# Reading the interface between a minibinder and an SLH domain-containing protein

We begin with an 87-residue minibinder made of three helices. The first lies along the target and supplies most of the contacts, while the other two add smaller patches. The target is an SLH domain-containing protein from Clostridia, or possibly one domain of it.

Starting design: MRAILESIFKYLIFELYRLLRKARFNRKIREEIKELLEEVIEARARFRAHRDDDDEYNRAVLRELLFWLRMVRKIQAAIAREGERRQ

Target sequence: MKKILLCIMTGLLLIGTTACSEKTTKPQPPQPQTAGALPQDMAPMTEPIDSLVRCMLEDNKAYDPTDPAFFWTGLYYFLGEYGSLNPLVTETEDGKLKVPRKVAQEYAIALFANYEDLLPLPEGLSASITYDEDLEAYLLGQGDRGLTETLLSDYEETENTYSVTAKLVSTMEDKEVLGEWVVKMQKNAFADSIEEPKYFYSITSVTPVNGMVLPPQSVSAVYNGLSDNHTVEVTLEDGTIQAFQFYDSTVSEKLHSLNEGDAFSFLYFTDDKTGALTILEVD

Predicted starting complex, target first:
Amino acid sequence: MKKILLCIMTGLLLIGTTACSEKTTKPQPPQPQTAGALPQDMAPMTEPIDSLVRCMLEDNKAYDPTDPAFFWTGLYYFLGEYGSLNPLVTETEDGKLKVPRKVAQEYAIALFANYEDLLPLPEGLSASITYDEDLEAYLLGQGDRGLTETLLSDYEETENTYSVTAKLVSTMEDKEVLGEWVVKMQKNAFADSIEEPKYFYSITSVTPVNGMVLPPQSVSAVYNGLSDNHTVEVTLEDGTIQAFQFYDSTVSEKLHSLNEGDAFSFLYFTDDKTGALTILEVD
Amino acid sequence: MRAILESIFKYLIFELYRLLRKARFNRKIREEIKELLEEVIEARARFRAHRDDDDEYNRAVLRELLFWLRMVRKIQAAIAREGERRQ
Repeated sequence: MKKILLCIMTGLLLIGTTACSEKTTKPQPPQPQTAGALPQDMAPMTEPIDSLVRCMLEDNKAYDPTDPAFFWTGLYYFLGEYGSLNPLVTETEDGKLKVPRKVAQEYAIALFANYEDLLPLPEGLSASITYDEDLEAYLLGQGDRGLTETLLSDYEETENTYSVTAKLVSTMEDKEVLGEWVVKMQKNAFADSIEEPKYFYSITSVTPVNGMVLPPQSVSAVYNGLSDNHTVEVTLEDGTIQAFQFYDSTVSEKLHSLNEGDAFSFLYFTDDKTGALTILEVD
Repeated sequence: MRAILESIFKYLIFELYRLLRKARFNRKIREEIKELLEEVIEARARFRAHRDDDDEYNRAVLRELLFWLRMVRKIQAAIAREGERRQ
């Protein structure tokens, strides 16, 4: 790489700017990629991006700024986790954040490029966030950052569209990637009208890259018999004949106690890569 | 068998992180989740370090995973009850 670029990324400051001049060598067979430098004024966008991917992970939802529940849940995460860094945000005696309406608008603008105004607070959030008309402020509990961090990479720019990849990563020793999203942004249309703006971009979309891990599922079925030491055949309620694997000795004992035609229920897991079905527990 | 064990570890870790966020108003539940998460992560590291495809070992790992799955279900239920009380 012949570029002499200073790369400043929030959460990646350990990747120093000492990479002045002409470091071009990378281990290539497993890693043939070079990320573009993140603009310096984009670094604060790590905060709203982090808040959105956490919100989306909790509810397994698509980015939808027109849904008041999504709009306010995302904004609630952002204000709760990062709002105390804003000098206009204060703390009440009972430990809540007091967020002026104007600050909430600035933060919403960073999260949602289609921002027009703050949506009504949905009833589902009334225990978490309220609006005080006399104070002209939102009152909410402070957020917990948890044991994760969001890392940005793969910066790309076309005309007025900016793209990064966001990975939500465990801060524990495993460094597990909990999710990965492509985040698209545009310049913040309201930056010139905000006094001392912090966020110079607005998010236009957040799209997951990887598939979901399915939770264990319960089902009722009719026992048909064992195909081998680790495979049982059943008839599901919809009439489908389905094979399931099993490995647990308690499960094995219960399956061996059944007779053909017996109704039973069980908990199974679906392998997210292969689709293989494994019985975990028999009721 | 090792593939399904990896997938169950992945689910447990994902779900525990998700539950940690949902339990943000209950310190006792959050501490319980953090302890369980540390145990699961350490167990996965040991599982990955064990290079032999040993059936007896894999079955022992599965029994640990089933225990943690039951703990997760109890935590899920506790969080749901907390949500009902706050309404």

Every structure and every change in binding we discuss is computed, not measured.

On the binder's first helix, Ile4, Ile8 and Tyr11 gather around target Phe269, while Phe14 and Tyr17 rest against target Leu178. The second helix reaches target Met172, Asp174 and Glu176, and the third meets target Tyr247, Leu280 and Glu281. Each mutant is made from, and compared with, the best design so far, which we call the baseline.

## The surface around target Phe269 and Leu280

Our first mutant changes binder tyrosine 11 to tryptophan and arginine 59 to leucine, and is predicted to be neutral. The larger ring covers the same target residues as tyrosine: Val213, Pro215, Pro216 and Phe269. Leu59 settles against target Tyr247, which arginine only grazes, but there is no net gain. Neutral mutants leave the baseline unchanged.

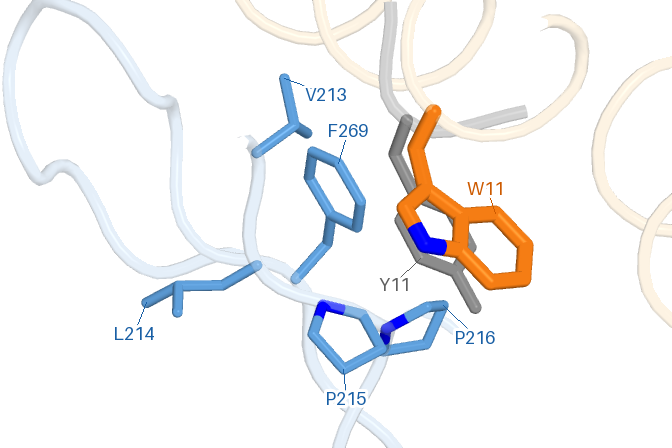
Binder tyrosine 11 to tryptophan beside target Val213, Pro215, Pro216 and Phe269, with the old side chain gray, the new one orange and target residues blue. Here and below, any dashes link polar atoms that lie close in one sampled model; the text follows the consensus of the predictions, so the two can differ.

Next come alanine 3 to valine and isoleucine 4 to arginine, a pair predicted to be deleterious. Position 3 hardly reaches the target either way. Arg4 hydrogen-bonds to target Gln245 and Thr278 but gives up isoleucine's contact with Phe269. Polar bonds may be a poor exchange for that nonpolar packing, though we cannot separate the two mutations.

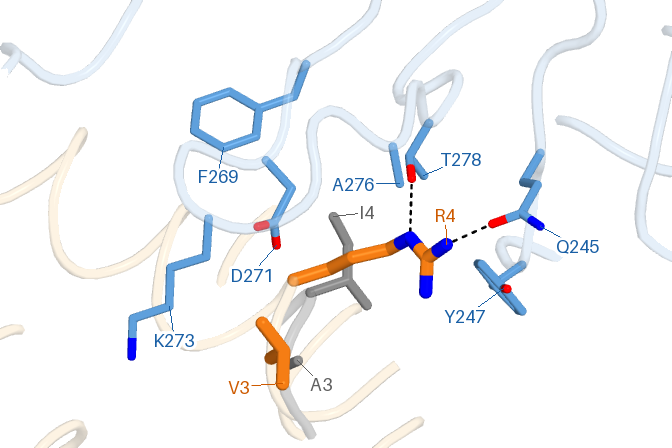
Isoleucine 4 to arginine and alanine 3 to valine, with target Gln245, Tyr247, Phe269, Asp271 and Thr278.

Changing lysine 22 to leucine, leucine 69 to arginine and arginine 70 to glutamine is predicted to be strongly deleterious. In the baseline, Lys22 leans on target Glu58, Leu69 skims target Pro216 and Leu280, and Arg70 forms a salt bridge with target Glu281. The mutant cannot be placed reliably on the target, so blaming the missing bridge, or a new charge near nonpolar residues, remains conjecture.

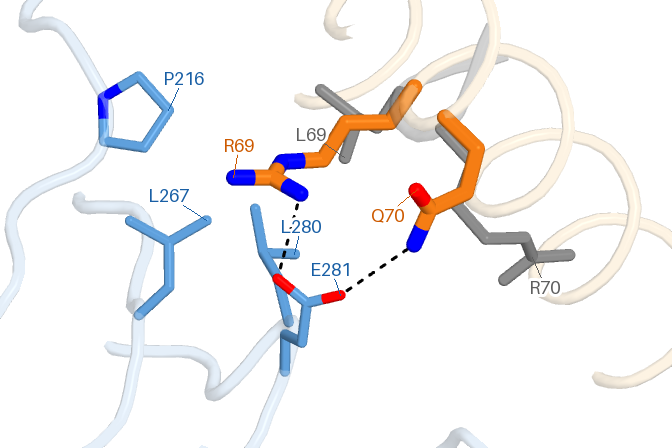
Leucine 69 to arginine and arginine 70 to glutamine, with target Pro216, Leu267, Leu280 and Glu281.

Leucine 66 to methionine, on its own, is predicted to be neutral. Both side chains rest on target Leu280, which suggests that either nonpolar shape serves.

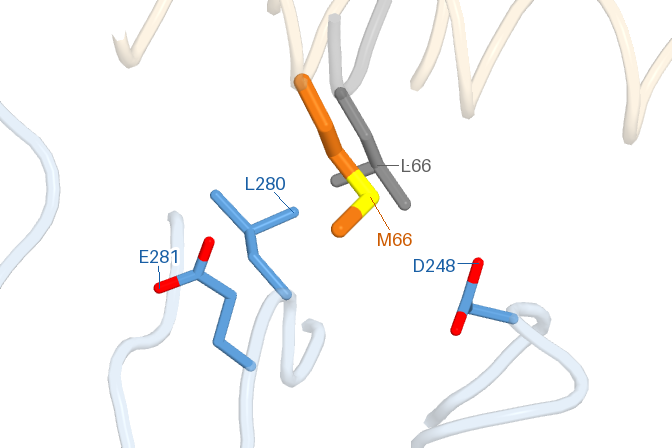
Leucine 66 to methionine, with target Asp248, Leu280 and Glu281.

## Around target Leu178 and Met172

Now we combine isoleucine 13 to valine, tyrosine 17 to phenylalanine and arginine 44 to histidine, and the prediction is essentially no change. Without its hydroxyl, position 17 loses a hydrogen bond to target Ser170, and His44 drops the salt bridges to target Asp174 and Glu176. The binder shifts, however, and its Arg48 pairs with Glu176, perhaps compensating.

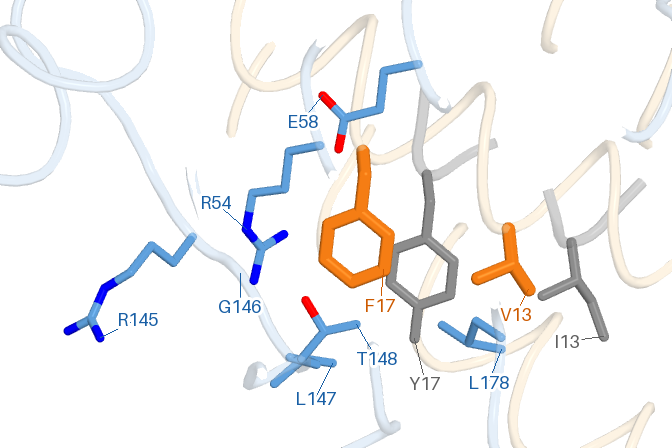
Tyrosine 17 to phenylalanine and isoleucine 13 to valine, with target Leu147, Thr148 and Leu178.

Phenylalanine 14 to isoleucine is predicted to be beneficial and becomes the baseline. The ring touches target Val177, Leu178 and Val213, whereas isoleucine keeps only Leu178. The contacts therefore do not explain the gain, although a smaller, branched side chain may fit more comfortably.

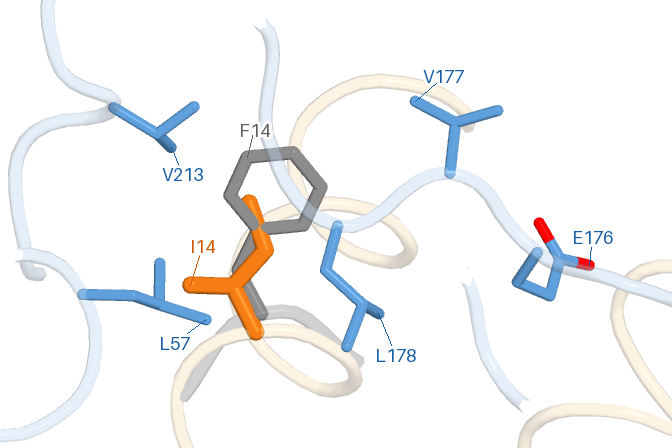
Phenylalanine 14 to isoleucine, with target Val177, Leu178 and Val213.

A mutant carrying leucine 37 to alanine, histidine 50 to asparagine and leucine 62 to phenylalanine is predicted to be neutral. Phe62 keeps leucine's contacts with target Tyr247 and Asp248 and extends to Thr278 and Leu280. Meanwhile, Ala37 lets go of target Met172, and position 50 stays unengaged. A gain and a loss may be cancelling.

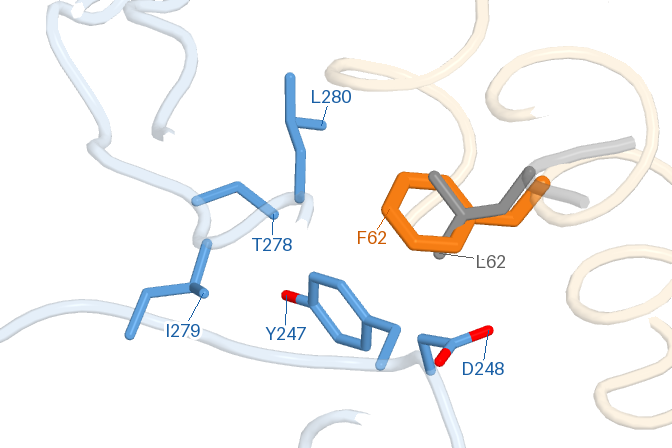
Leucine 62 to phenylalanine, with target Tyr247, Asp248, Thr278 and Leu280.

## Target Tyr247 and the charged patches

Together, methionine 1 to leucine, isoleucine 4 to leucine and arginine 21 to leucine are predicted to be beneficial, and all three carry forward. Leu1 stays on target Tyr247, and Leu4 now reaches that ring while keeping Phe269 and Thr278. Leu21 retains target Glu58 and Tyr77 and adds packing against Arg54 and Leu57. In the starting design, binder Arg21 lies near the similarly charged Arg54, so removing its charge may also help. No single mutation can take the credit.

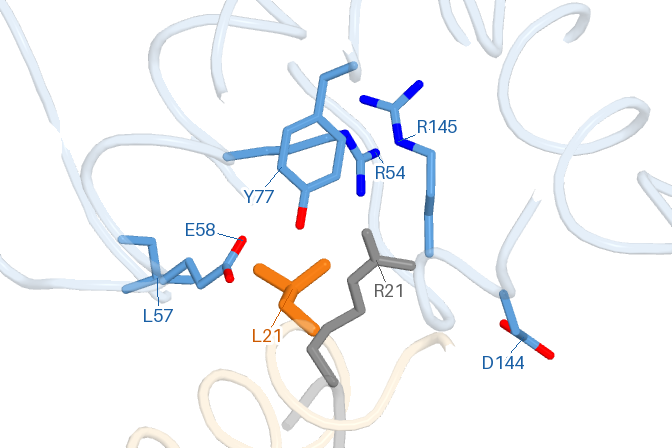
Arginine 21 to leucine, with target Arg54, Leu57, Glu58 and Tyr77.

For leucine 37 to glycine, glutamate 38 to lysine and arginine 59 to proline, the predicted effect is neutral. Positions 37 and 38 only brush target Met172 in this baseline, so there is little to lose. Pro59 gives up a hydrogen bond to the backbone of target Tyr247. Glycine and proline usually destabilize helices, yet no net penalty appears here.

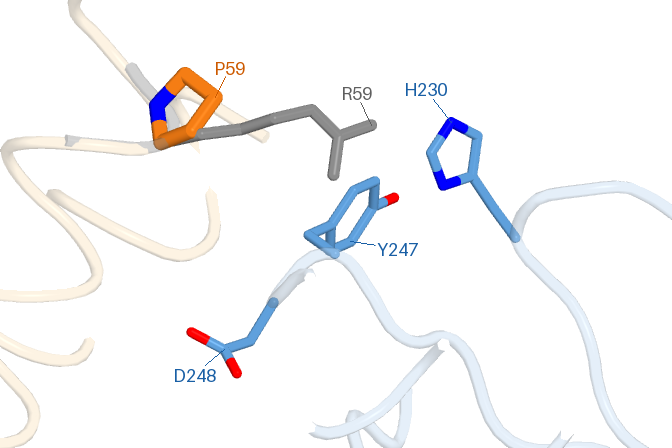
Arginine 59 to proline, with target His230, Tyr247 and Asp248.

Taking arginine 24 to lysine and arginine 30 to lysine is predicted to make little difference. Lys24 loses contact with target Tyr76 but preserves the salt bridge to Glu58, and position 30 remains at the fringe of target Asp144. Lysine seems an adequate substitute.

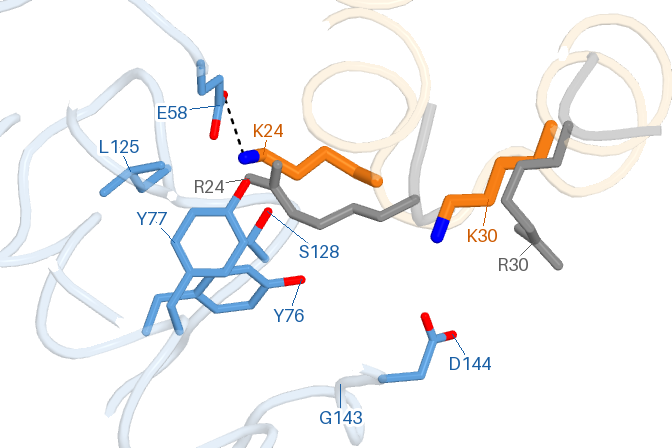
Arginine 24 to lysine and arginine 30 to lysine, with target Glu58, Tyr76 and Asp144.

The single mutation arginine 44 to lysine is predicted to be neutral. Either positive side chain pairs with target Glu176.

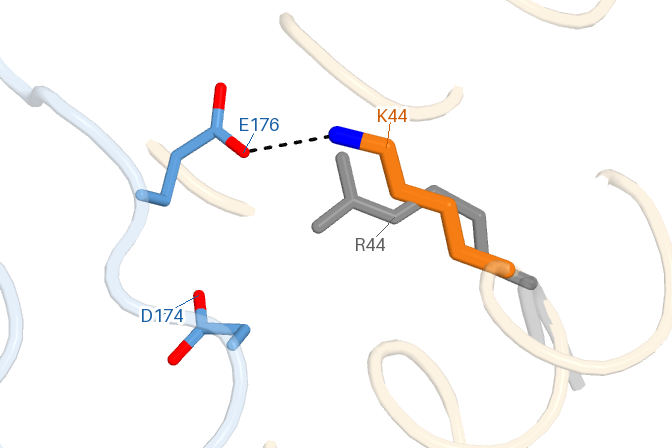
Arginine 44 to lysine, with target Asp174 and Glu176.

## The third helix and the site at target Ser170

We turn to leucine 62 to glycine, leucine 69 to glutamine and arginine 86 to tyrosine, a combination predicted to be deleterious. Tyr86 lies against target Ala127 just as arginine does, and Gln69 meets target Pro216. Gly62, however, surrenders nearly all the contact with target Tyr247 and Asp248, and binder Lys22 loses a salt bridge to target Asp59. The missing side chain at 62 is a plausible cause, but it is not tested alone.

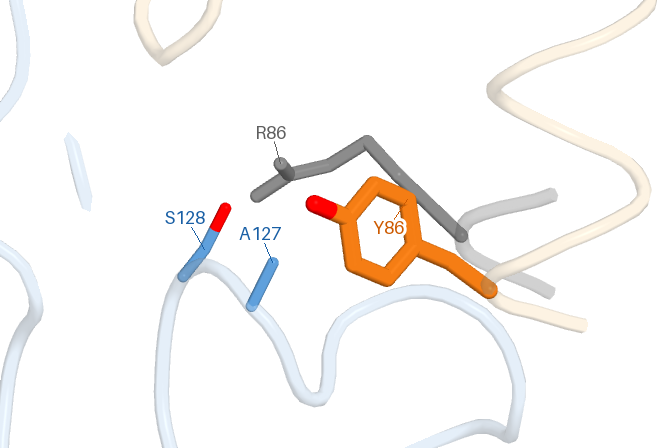
Arginine 86 to tyrosine, with target Ala127 and Ser128.

Tyrosine 17 to histidine with leucine 62 to phenylalanine is predicted to be beneficial, and both enter the baseline. His17 preserves the hydrogen bond to target Ser170 and the contact with Leu178, while trading Thr148 for Leu147. Phe62 adds target Leu280, which binder Leu69 now also contacts. Remember that Phe62 appears earlier in a neutral mutant whose Ala37 misses target Met172, whereas here Leu37 regains that contact. The benefit could come from His17, Phe62 or both.

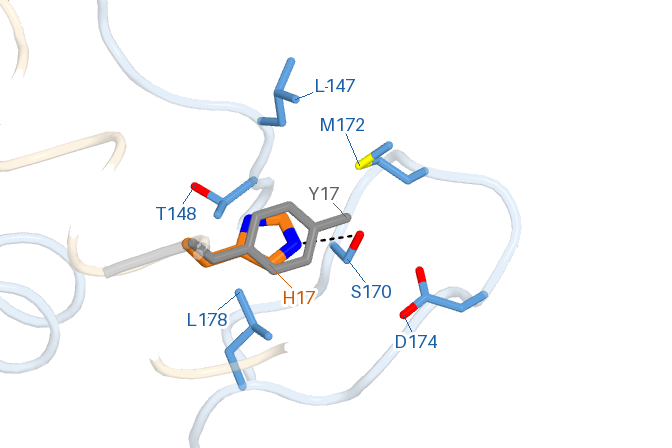
Tyrosine 17 to histidine, with target Leu147, Thr148, Ser170 and Leu178.

## Along the first helix and away from the contact surface

Isoleucine 8 to leucine is predicted to be neutral. Both isomers sit against target Phe269. Among the changes elsewhere, binder Arg70 loses its bridge to target Glu281, so losing that bridge alone is unlikely to explain the earlier steep drop.

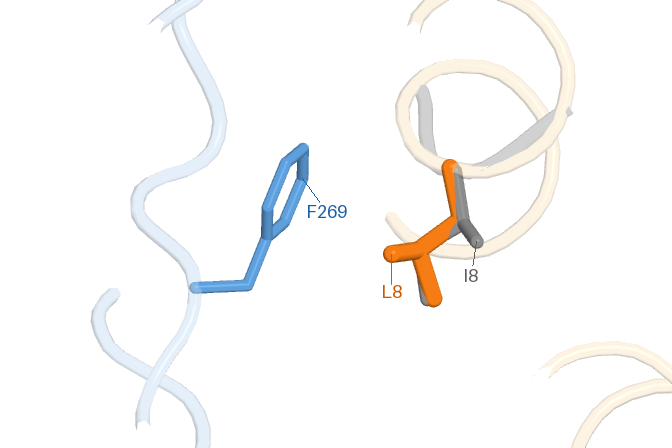
Isoleucine 8 to leucine, with target Phe269.

With histidine 50 to asparagine, aspartate 52 to serine and asparagine 58 to leucine, predicted binding stays about level. None of these positions holds a lasting contact with the target, before or after.

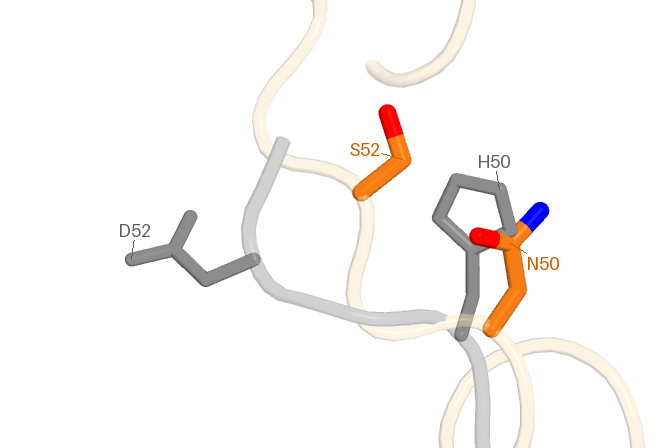
Histidine 50 to asparagine and aspartate 52 to serine, with no target residue near enough to draw.

Changing tyrosine 11 to phenylalanine, arginine 18 to glutamine and leucine 21 to aspartate is predicted to be neutral. Phe11 keeps all of tyrosine's packing, while Gln18 loses a hydrogen bond to the backbone of target Glu58. Asp21 exchanges contacts with target Leu57 and Glu58 for a salt bridge to Arg54 and a hydrogen bond to the Gly146 backbone. This mixed site apparently accommodates either nonpolar packing or a complementary charge.

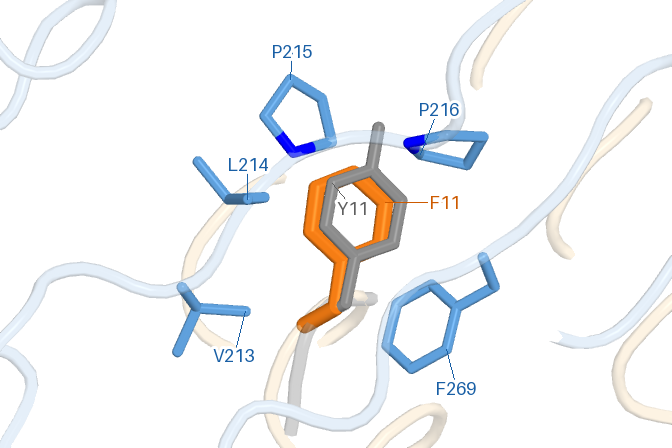
Tyrosine 11 to phenylalanine, with target Val213, Leu214, Pro215, Pro216 and Phe269.

## The interface as a whole

The best design carries six mutations: methionine 1 to leucine, isoleucine 4 to leucine, phenylalanine 14 to isoleucine, tyrosine 17 to histidine, arginine 21 to leucine and leucine 62 to phenylalanine. Together they are predicted to be strongly beneficial relative to the start, and the interface is modelled with confidence.

Final design: LRALLESIFKYLIIELHRLLLKARFNRKIREEIKELLEEVIEARARFRAHRDDDDEYNRAVFRELLFWLRMVRKIQAAIAREGERRQ

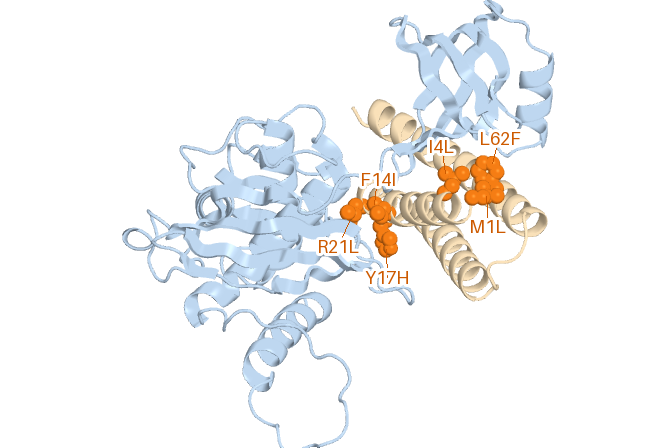
The whole final complex, with the target pale blue, the binder pale orange and side chains that differ from the start as orange spheres.

So what does this target want? The predictions favor a largely nonpolar face on the binder's first helix: aliphatic residues at 4 and 8 against target Phe269, and an aromatic ring at 11 over target Val213 to Pro216. Isoleucine at 14, against target Leu178, is the only improvement isolated by a single mutation.

Evidence from combined mutations favors histidine at 17 beside target Ser170, leucine or perhaps aspartate at 21 near target Arg54, and a bulky nonpolar residue at 62 spanning target Tyr247 and Leu280. Leucine or methionine serves at 66. Positive side chains at 24, 44 and 70 complement the target's acidic residues, though individual salt bridges appear dispensable.

The predictions argue against arginine at 4, glycine at 62 and charged or polar residues at 69, with the caution that each appears only alongside other mutations. Above all, they disfavor the combination of Leu22, Arg69 and Gln70 in the binder.